# Reshaping an antibody against a dodecin domain protein

The target is the dodecin domain-containing protein from Desulfocurvibacter africanus: MAVVKTIEIIAQSEKGFEDAVRTAVSEVAKSVRNIVSVWIKEFEAKVENNQVTVFRVTTKISFMVEK

The starting antibody Fv, numbered sequentially along each chain: VH: QVQLQQSGPELEKPGASVKISCKASGYISIFDDINWVKQSHGKSLEWIGLINLKYDFTSYNQKFRGKATLTVDKSSSTAYMDLLSLTSEDSAVYFCARSNQLFGSMAYWGSGTPVTVSS VL: DIELTQSPAIMSASPGEKVTMTCSASSSVDDIHWYQQKSGTSPKRWIYDTSNLASGVPGRFSGSGSGNSYSLTISSVEAEDDATYYCQQYPRLRYTFGSGTKVEIK

This is the structural model for those sequences.
């Protein structure tokens, strides 16, 4: 019987929101198997000197756990 | 080995500010956070907030916004908490605790920093 | 935010007794973590993800529960179990502790 579990993960990137999402998933994948989806809860960009410098995402990452 | 080393006891007057530290050892991933927890004498644990050791984003308990400010020196993996406008109600032991976003539990705890506000 | 209500606040037990304490959440959560704190010391992670014992925790401890209701059980208490036990949960990078259950061994 498979169970879907969800964790909240914050990640960031200087390259963009897409890269921040990919970073979150790739880092979680080092410890967690069977990732099935990522829901982006929040987007935030850090601004310095009127320029965007960092793209930050709060994600919910879902994965399946076998029993 | 010690995973989290906290600064020593503080004695202050009402109205002053204090800055206490928590140095993390070992490998630090993008998921590692330092949590700060208040415990007044004979009371329960109260979560103040967290700061991420790599990205320095923060999350605060609303009760402590304006009272506590969390910062990190990434090069030394040292987290700091500033407590502002001290009153006798701020007298407590302040723990730091290391959590990992993947697991959500606080696996490592510092020994605590007593802060005493006279009056 | 989710409130965690622990009961009882204080309990007494004699060595060998079975004790159970509860942690009730104001809304459904996935997992609860438990910490043991002895007087004058830092808390220690005791049970994580509801039922997993942390390293070095005696087998007489167990955790269970789901949804809104969780428990920590000591099958046969020993003098060294004299401590306060806190439950904790972790929604959305915001931590919440229960008020604690103080276990006094007679």
């Amino acid at each position: 019987m498979a169970v879907v579990k969800t964790i909240e993960i914050i990640a960031q990137s200087e390259k963009g929101f897409e890269d921040a999402v990919r970073t979150a998933v790739s880092e979680v994948a080092k410890s967690v198997r069977n990732i099935v989806s990522v829901w982006i809860k929040e987007f935030e960009a850090k601004v310095e000197n009127n320029q965007v410098t960092v793209f930050r995402v709060t994600t919910k990452i879902s994965f399946m756990v076998e029993k | 080995q010690v995973q989290l080393q906290q600064s020593g006891p503080e004695l202050e007057k009402p109205g002053a500010s204090v800055k206490i530290s928590c140095k993390a050892s070992g490998y630090i991933s993008i998921f590692d956070d330092i949590n700060w927890v208040k415990q007044s004498h004979g009371k329960s644990l109260e979560w103040i907030g967290l700061i991420n050791l790599k990205y320095d984003f923060t999350s605060y308990n609303q009760k402590f916004r304006g009272k506590a400010t969390l910062t990190v020196d990434k090069s030394s993996s040292t987290a700091y908490m500033d407590l502002l406008s001290l009153t006798s109600e701020d007298s407590a032991v302040y723990f730091c605790a290391r959590s990992n976003q993947l697991f959500g539990s606080m696996a490592y705890w510092g020994s605590g920093t007593p802060v005493t506000v006279s009056s | 935010d989710i409130e965690l209500t622990q009961s009882p606040a204080i309990m007494s037990a004699s060595p060998g007794e079975k004790v159970t304490m509860t942690c009730s959440a104001s809304s459904s959560v996935d997992d609860i973590h438990w910490y043991q704190q002895k007087s004058g010391t830092s808390p220690k992670r005791w049970i994580y993800d509801t039922s997993n014992l942390a390293s070095g925790v005696p087998g007489r401890f167990s955790g269970s529960g789901s949804g809104n209701s969780y428990s920590l059980t000591i099958s046969s208490v020993e003098a060294e179990d004299d401590a306060t036990y806190y439950c904790q949960q972790y929604p959305r990078l915001r931590y919440t502790f229960g008020s604690g259950t103080k276990v006094e061994i007679k």

Every structure and binding effect here is a computed prediction, not a measurement.

## The heavy loops and their light-chain neighbours

Step 1. True or false: heavy Q101L would boost the starting antibody's affinity for the target.

Prediction: False; affinity drops sharply. In the parent, meaning the best design so far, heavy Q101 in CDR-H3 hydrogen-bonds to the backbone of target I10, on a strand. Leucine cannot make that bond and branches earlier along its side chain. Either difference might matter, but the variant has no reliable modelled complex to inspect. The parent stays.

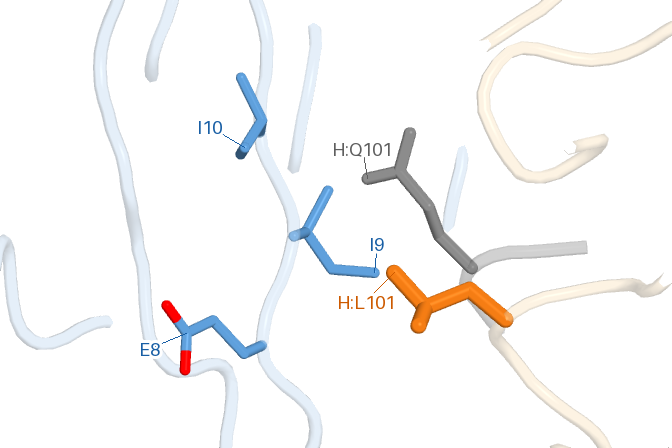
Heavy Q101L near target E8, I9 and I10, with the old side chain gray, the new one orange and target residues blue. Here and below, any dashes link polar atoms that lie close in one sampled model; only those that persist from model to model count as bonds in the text.

Step 2. Is binding impaired by heavy F31E with light L93S?

Prediction: Yes, severely. Heavy F31 in CDR-H1 rests between target I9 on the strand and E27 and V28 on the helix, while light L93 in CDR-L3 covers target I10. The pair removes greasy surface from both spots and would bring a negative charge near target E27. No dependable binding arrangement emerges, though the blame cannot be divided. Both substitutions are dropped.

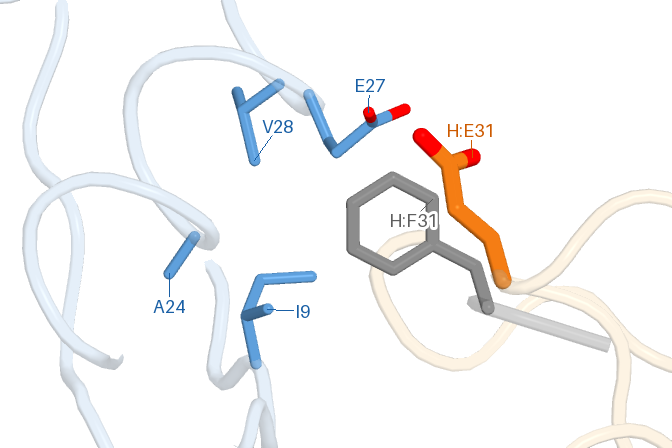
Heavy F31E, laid onto the parent's pose, near target I9, E27 and V28.

Step 3. Suppose heavy Q101M and light D30Q were present. Would the antibody become a poorer binder?

Prediction: No, about as good as before. Heavy M101 gives up the bond to target I10 and leans on target I9. In CDR-L1, light Q30 hydrogen-bonds to the backbone of target T6, a residue that light D30 only grazes. The glutamine's bond at heavy 101 thus looks dispensable, at least in this pairing. The parent stays.

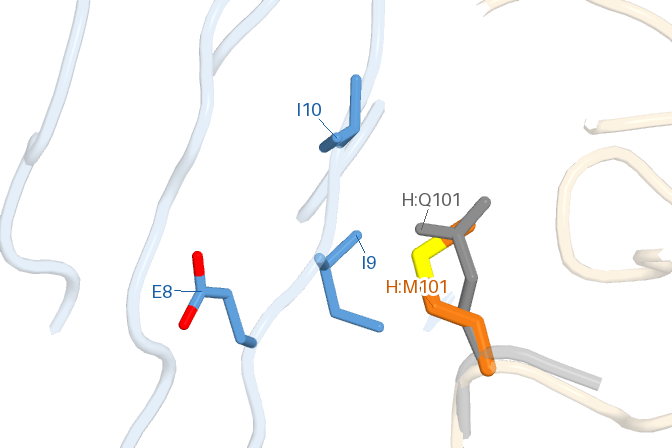
Heavy Q101M beside target E8, I9 and I10.

Step 4. In terms of binding, is heavy I30V with heavy Y55M an improvement or a regression over the parent?

Prediction: Neither; it performs on par. Heavy V30 sits against target E27 as isoleucine does. In CDR-H2, heavy M55 keeps tyrosine's contact with target Q12 and its backbone hydrogen bond to target R56, and also reaches target I10 and A11. A backbone bond needs no particular side chain, which may explain the tolerance. Neither substitution is kept.

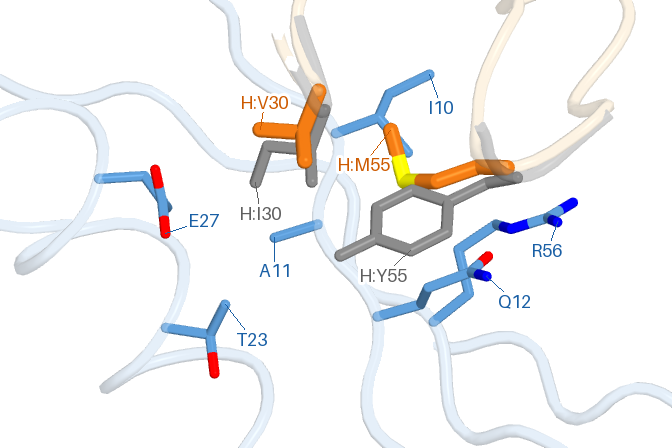
Heavy Y55M and I30V with target I10, A11, Q12, E27 and R56.

Step 5. True or false: heavy Q101S with light R92S would raise affinity.

Prediction: True, affinity goes up. Heavy S101 loses the bond to target I10 and just brushes target I9. Light S92 lies against target E8, as the arginine does, and adds a hydrogen bond to it. Elsewhere, heavy F57 loses contact with target R56. Smaller side chains may let the loops settle more comfortably on the strand, but neither can claim the gain alone. This variant becomes the parent.

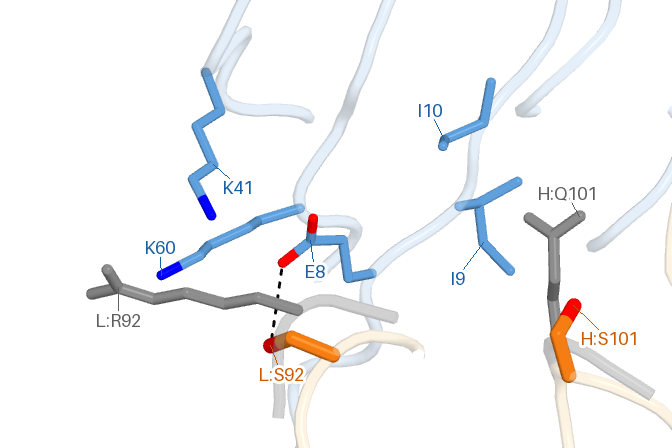
Light R92S and heavy Q101S around target E8, I9, I10 and K60.

## Along the target's helix and strands

Step 6. Does heavy L102R impair binding?

Prediction: Yes, drastically. Heavy L102 in CDR-H3 nestles against target V28 on the helix. With arginine there, no credible complex forms in the model. A long, charged side chain probably fits badly in this hydrophobic spot, so leucine stays.

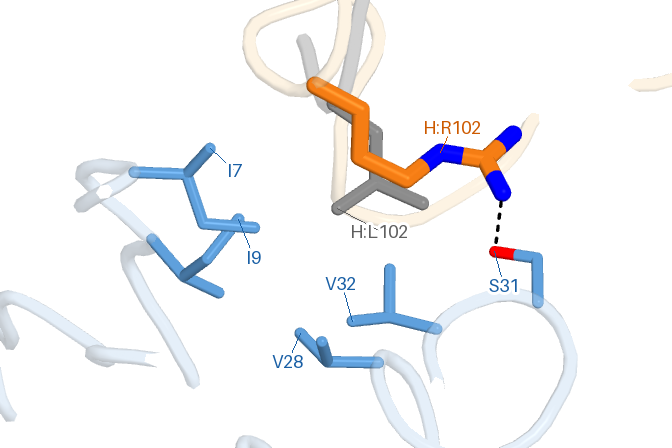
Heavy L102R near target I7, I9, V28 and V32.

Step 7. Suppose heavy I30W were present. Would the antibody bind more poorly?

Prediction: Yes, far more poorly. Heavy I30 lies against target E27, whereas the tryptophan variant finds no convincing placement. Since valine is tolerated in step 4, the likely problem is too much bulk beside the helix. The parent stays.

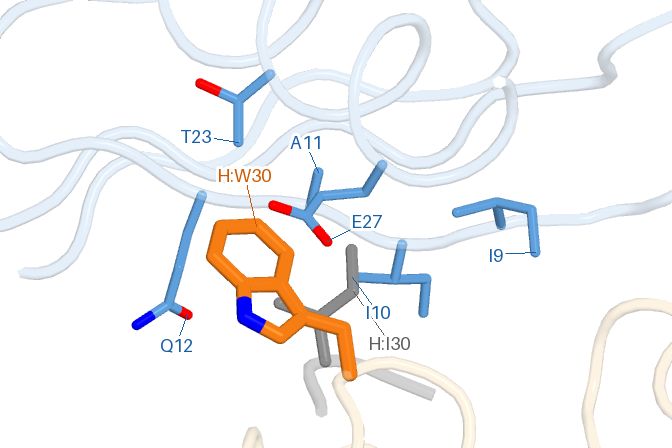
Heavy I30W near target I9, T23 and E27.

Step 8. For binding, is heavy Y55W with heavy D56W an improvement or a regression?

Prediction: A regression. Heavy W55 retains the contacts with target A11 and Q12 and the backbone bond to target R56, and extends to target I10. Heavy D56, however, forms salt bridges with target K46 and R56, while tryptophan there makes no lasting contact. Losing the charge pairing is the likelier cause, though it is not tested alone. Both are discarded.

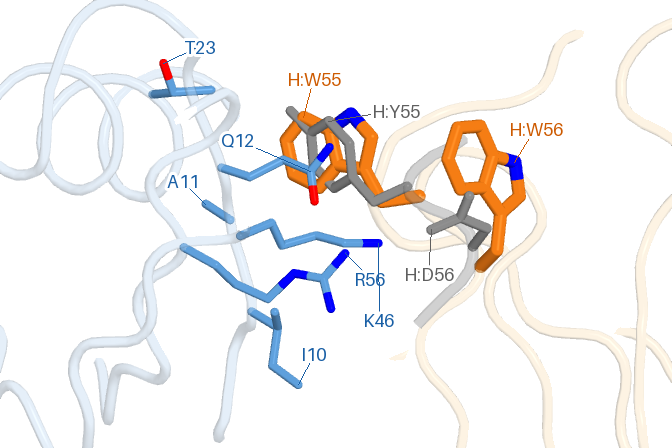
Heavy Y55W and D56W with target A11, Q12, K46 and R56.

Step 9. True or false: heavy L102F with light S92G would strengthen binding.

Prediction: False; affinity falls steeply. The parent has heavy L102 against target V28 and light S92 bonded to target E8; the variant cannot be placed with any certainty. Phenylalanine may be too large, while glycine removes a hydroxyl and could loosen CDR-L3. Either might be responsible, and neither is kept.

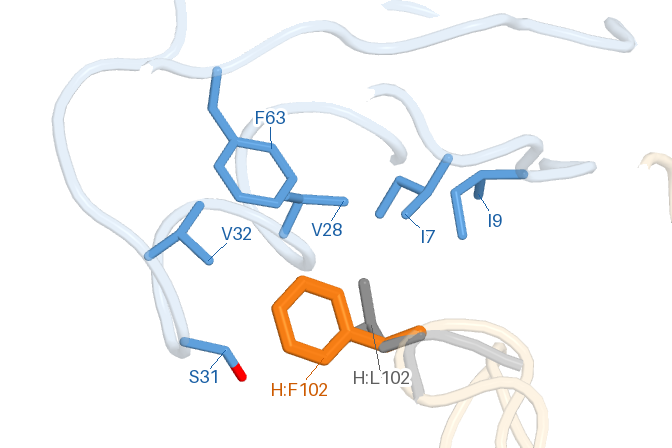
Heavy L102F near target I7, I9, V28 and V32.

Step 10. Is binding impaired by heavy L102V?

Prediction: Not at all; it is enhanced. The shorter side chain trades target V28 for target I7 on the strand. Heavy F103 now meets target S31, light D30 rests against target K5, and light D49 in CDR-L2 forms a salt bridge with that lysine, although light S92 loses its bond to target E8. Alongside the arginine and phenylalanine results, this suggests that a compact hydrophobic residue lets the surrounding loops seat better. This is the new parent.

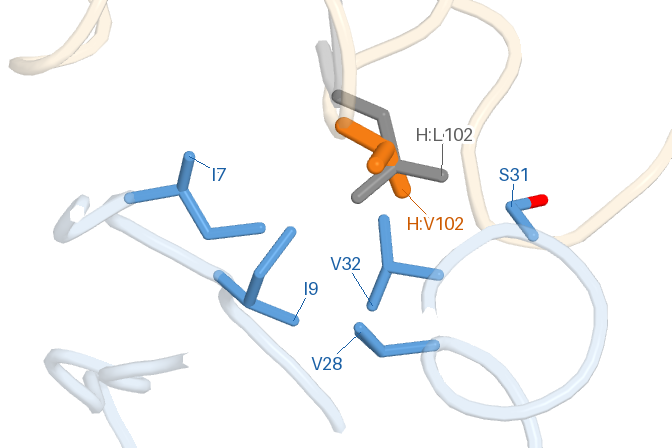
Heavy L102V among target I7, I9, V28 and S31.

## CDR-H3 and the light chain

Step 11. Suppose heavy S101T were present. Would the antibody become a poorer binder?

Prediction: Yes, a poorer one. Serine only skims target E8 and I9, while threonine's extra methyl group makes for firmer contact with I9. Light S92 regains its bond to target E8, but light Y90 loses one to target K5. Leucine also fares badly at heavy 101 and methionine is tolerated, so branching close to the backbone may be the trouble. Serine stays.

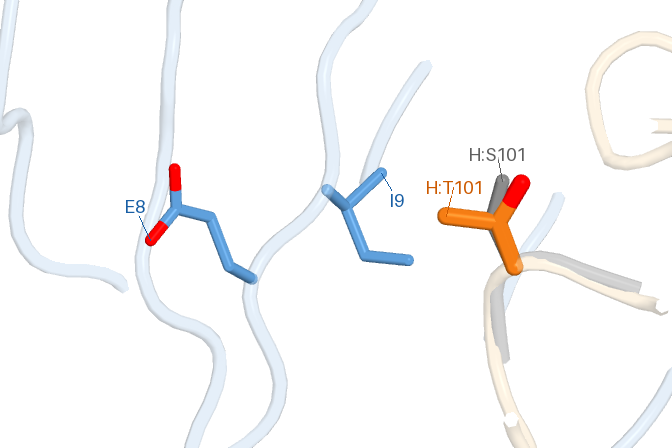
Heavy S101T beside target E8 and I9.

Step 12. In binding terms, is heavy F103Y with light D49G an improvement or a regression?

Prediction: A regression. Heavy Y103 keeps the contact with target S31 and adds a hydrogen bond to its backbone. Light G49 cannot form the salt bridge with target K5, and light Y90 lets go of that lysine too. The weakened hold on K5 plausibly outweighs the new bond. The parent stays.

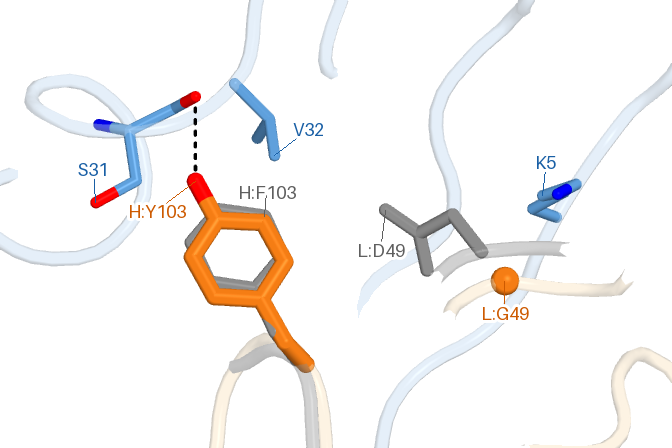
Heavy F103Y and light D49G with target K5, S31 and V32.

## Aromatic contacts and the loops around them

Step 13. True or false: heavy F31K with light D30T would boost affinity.

Prediction: False; affinity plunges. In the parent, heavy F31 spans target I9, E27 and V28, and light D30 lies against target K5. The variant yields no trustworthy complex. Both charges tried at heavy 31 accompany large losses, suggesting that the ring's hydrophobic surface matters, although each comes with a second substitution. Both changes are dropped.

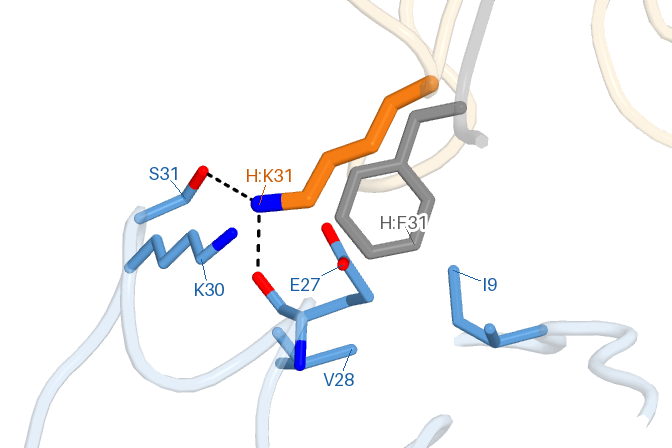
Heavy F31K near target I9, E27 and V28.

Step 14. Is binding impaired by heavy F103Y with light P91E?

Prediction: No, it is enhanced. Heavy Y103 makes only glancing contact with target S31, less than phenylalanine does. Light P91 has a backbone-to-backbone hydrogen bond with target E8; light E91 instead forms a salt bridge with target K60, and light S92 gains a hydrogen bond to the same lysine. That new polar anchor is the likelier source of the gain, though neither substitution is isolated. Both enter the parent.

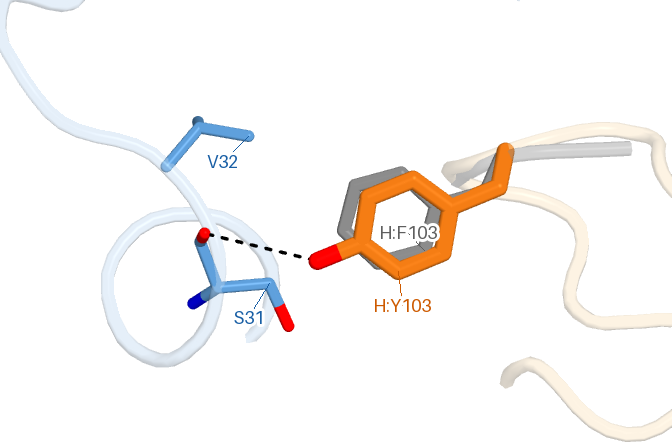
Heavy F103Y beside target S31 and V32.

Step 15. Suppose heavy D33S and heavy F57Y were present. Would the antibody bind more poorly?

Prediction: No, it binds better. Heavy 33 in CDR-H1 has no persistent target contact as either aspartate or serine, and heavy Y57 in CDR-H2 covers target I10 just as phenylalanine does. The contacts do not explain this gain. Both substitutions are kept.

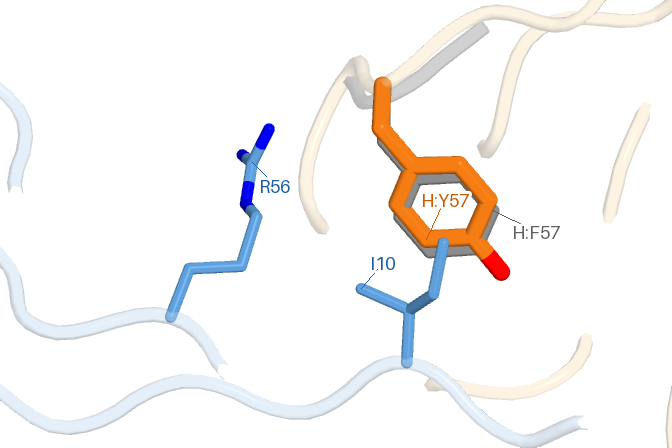
Heavy F57Y with target I10 and R56.

## What the target wants

The best design is the one from step 15, predicted to bind far better than the start, with a confidently modelled interface. It carries heavy D33S, F57Y, Q101S, L102V and F103Y, and light P91E and R92S.

Its sequence: VH: QVQLQQSGPELEKPGASVKISCKASGYISIFDSINWVKQSHGKSLEWIGLINLKYDYTSYNQKFRGKATLTVDKSSSTAYMDLLSLTSEDSAVYFCARSNSVYGSMAYWGSGTPVTVSS VL: DIELTQSPAIMSASPGEKVTMTCSASSSVDDIHWYQQKSGTSPKRWIYDTSNLASGVPGRFSGSGSGNSYSLTISSVEAEDDATYYCQQYESLRYTFGSGTKVEIK

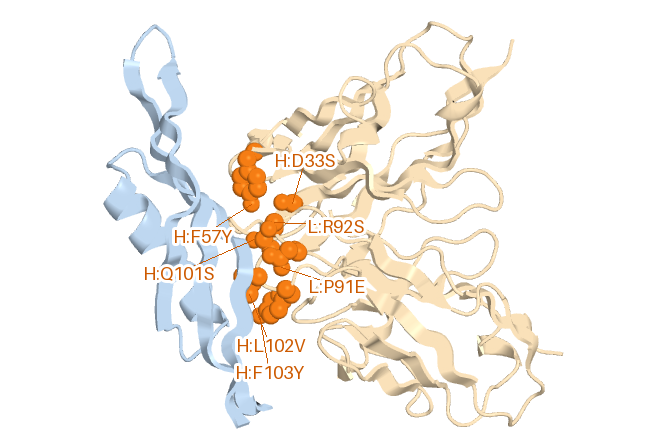
The final complex, with the target pale blue, the antibody pale orange and side chains that differ from the start as orange spheres.

The predictions favor hydrophobic cover where the target's strand meets its helix: an aromatic heavy F31 against target I9, E27 and V28, a modest aliphatic residue at heavy 30 against target E27, and a compact heavy V102 on target I7. Beside them, small heavy S101 is preferred. Heavy Y57 and light L93 cover target I10, while heavy 55 offers a backbone bond and appears flexible about its side chain.

Around that core, they favor acidic and hydrogen-bonding partners for the target's basic residues. Light D31, D49 and Y90 hold target K5, with light D30 alongside; light E91 and S92 engage target K60; and heavy D56 pairs with target R56.

They disfavor bulk at heavy 30 and 102, charge at heavy 31 and 102, leucine or threonine at heavy 101, and removing the acids at heavy 56 or light 49, though several of these lessons rest on paired substitutions.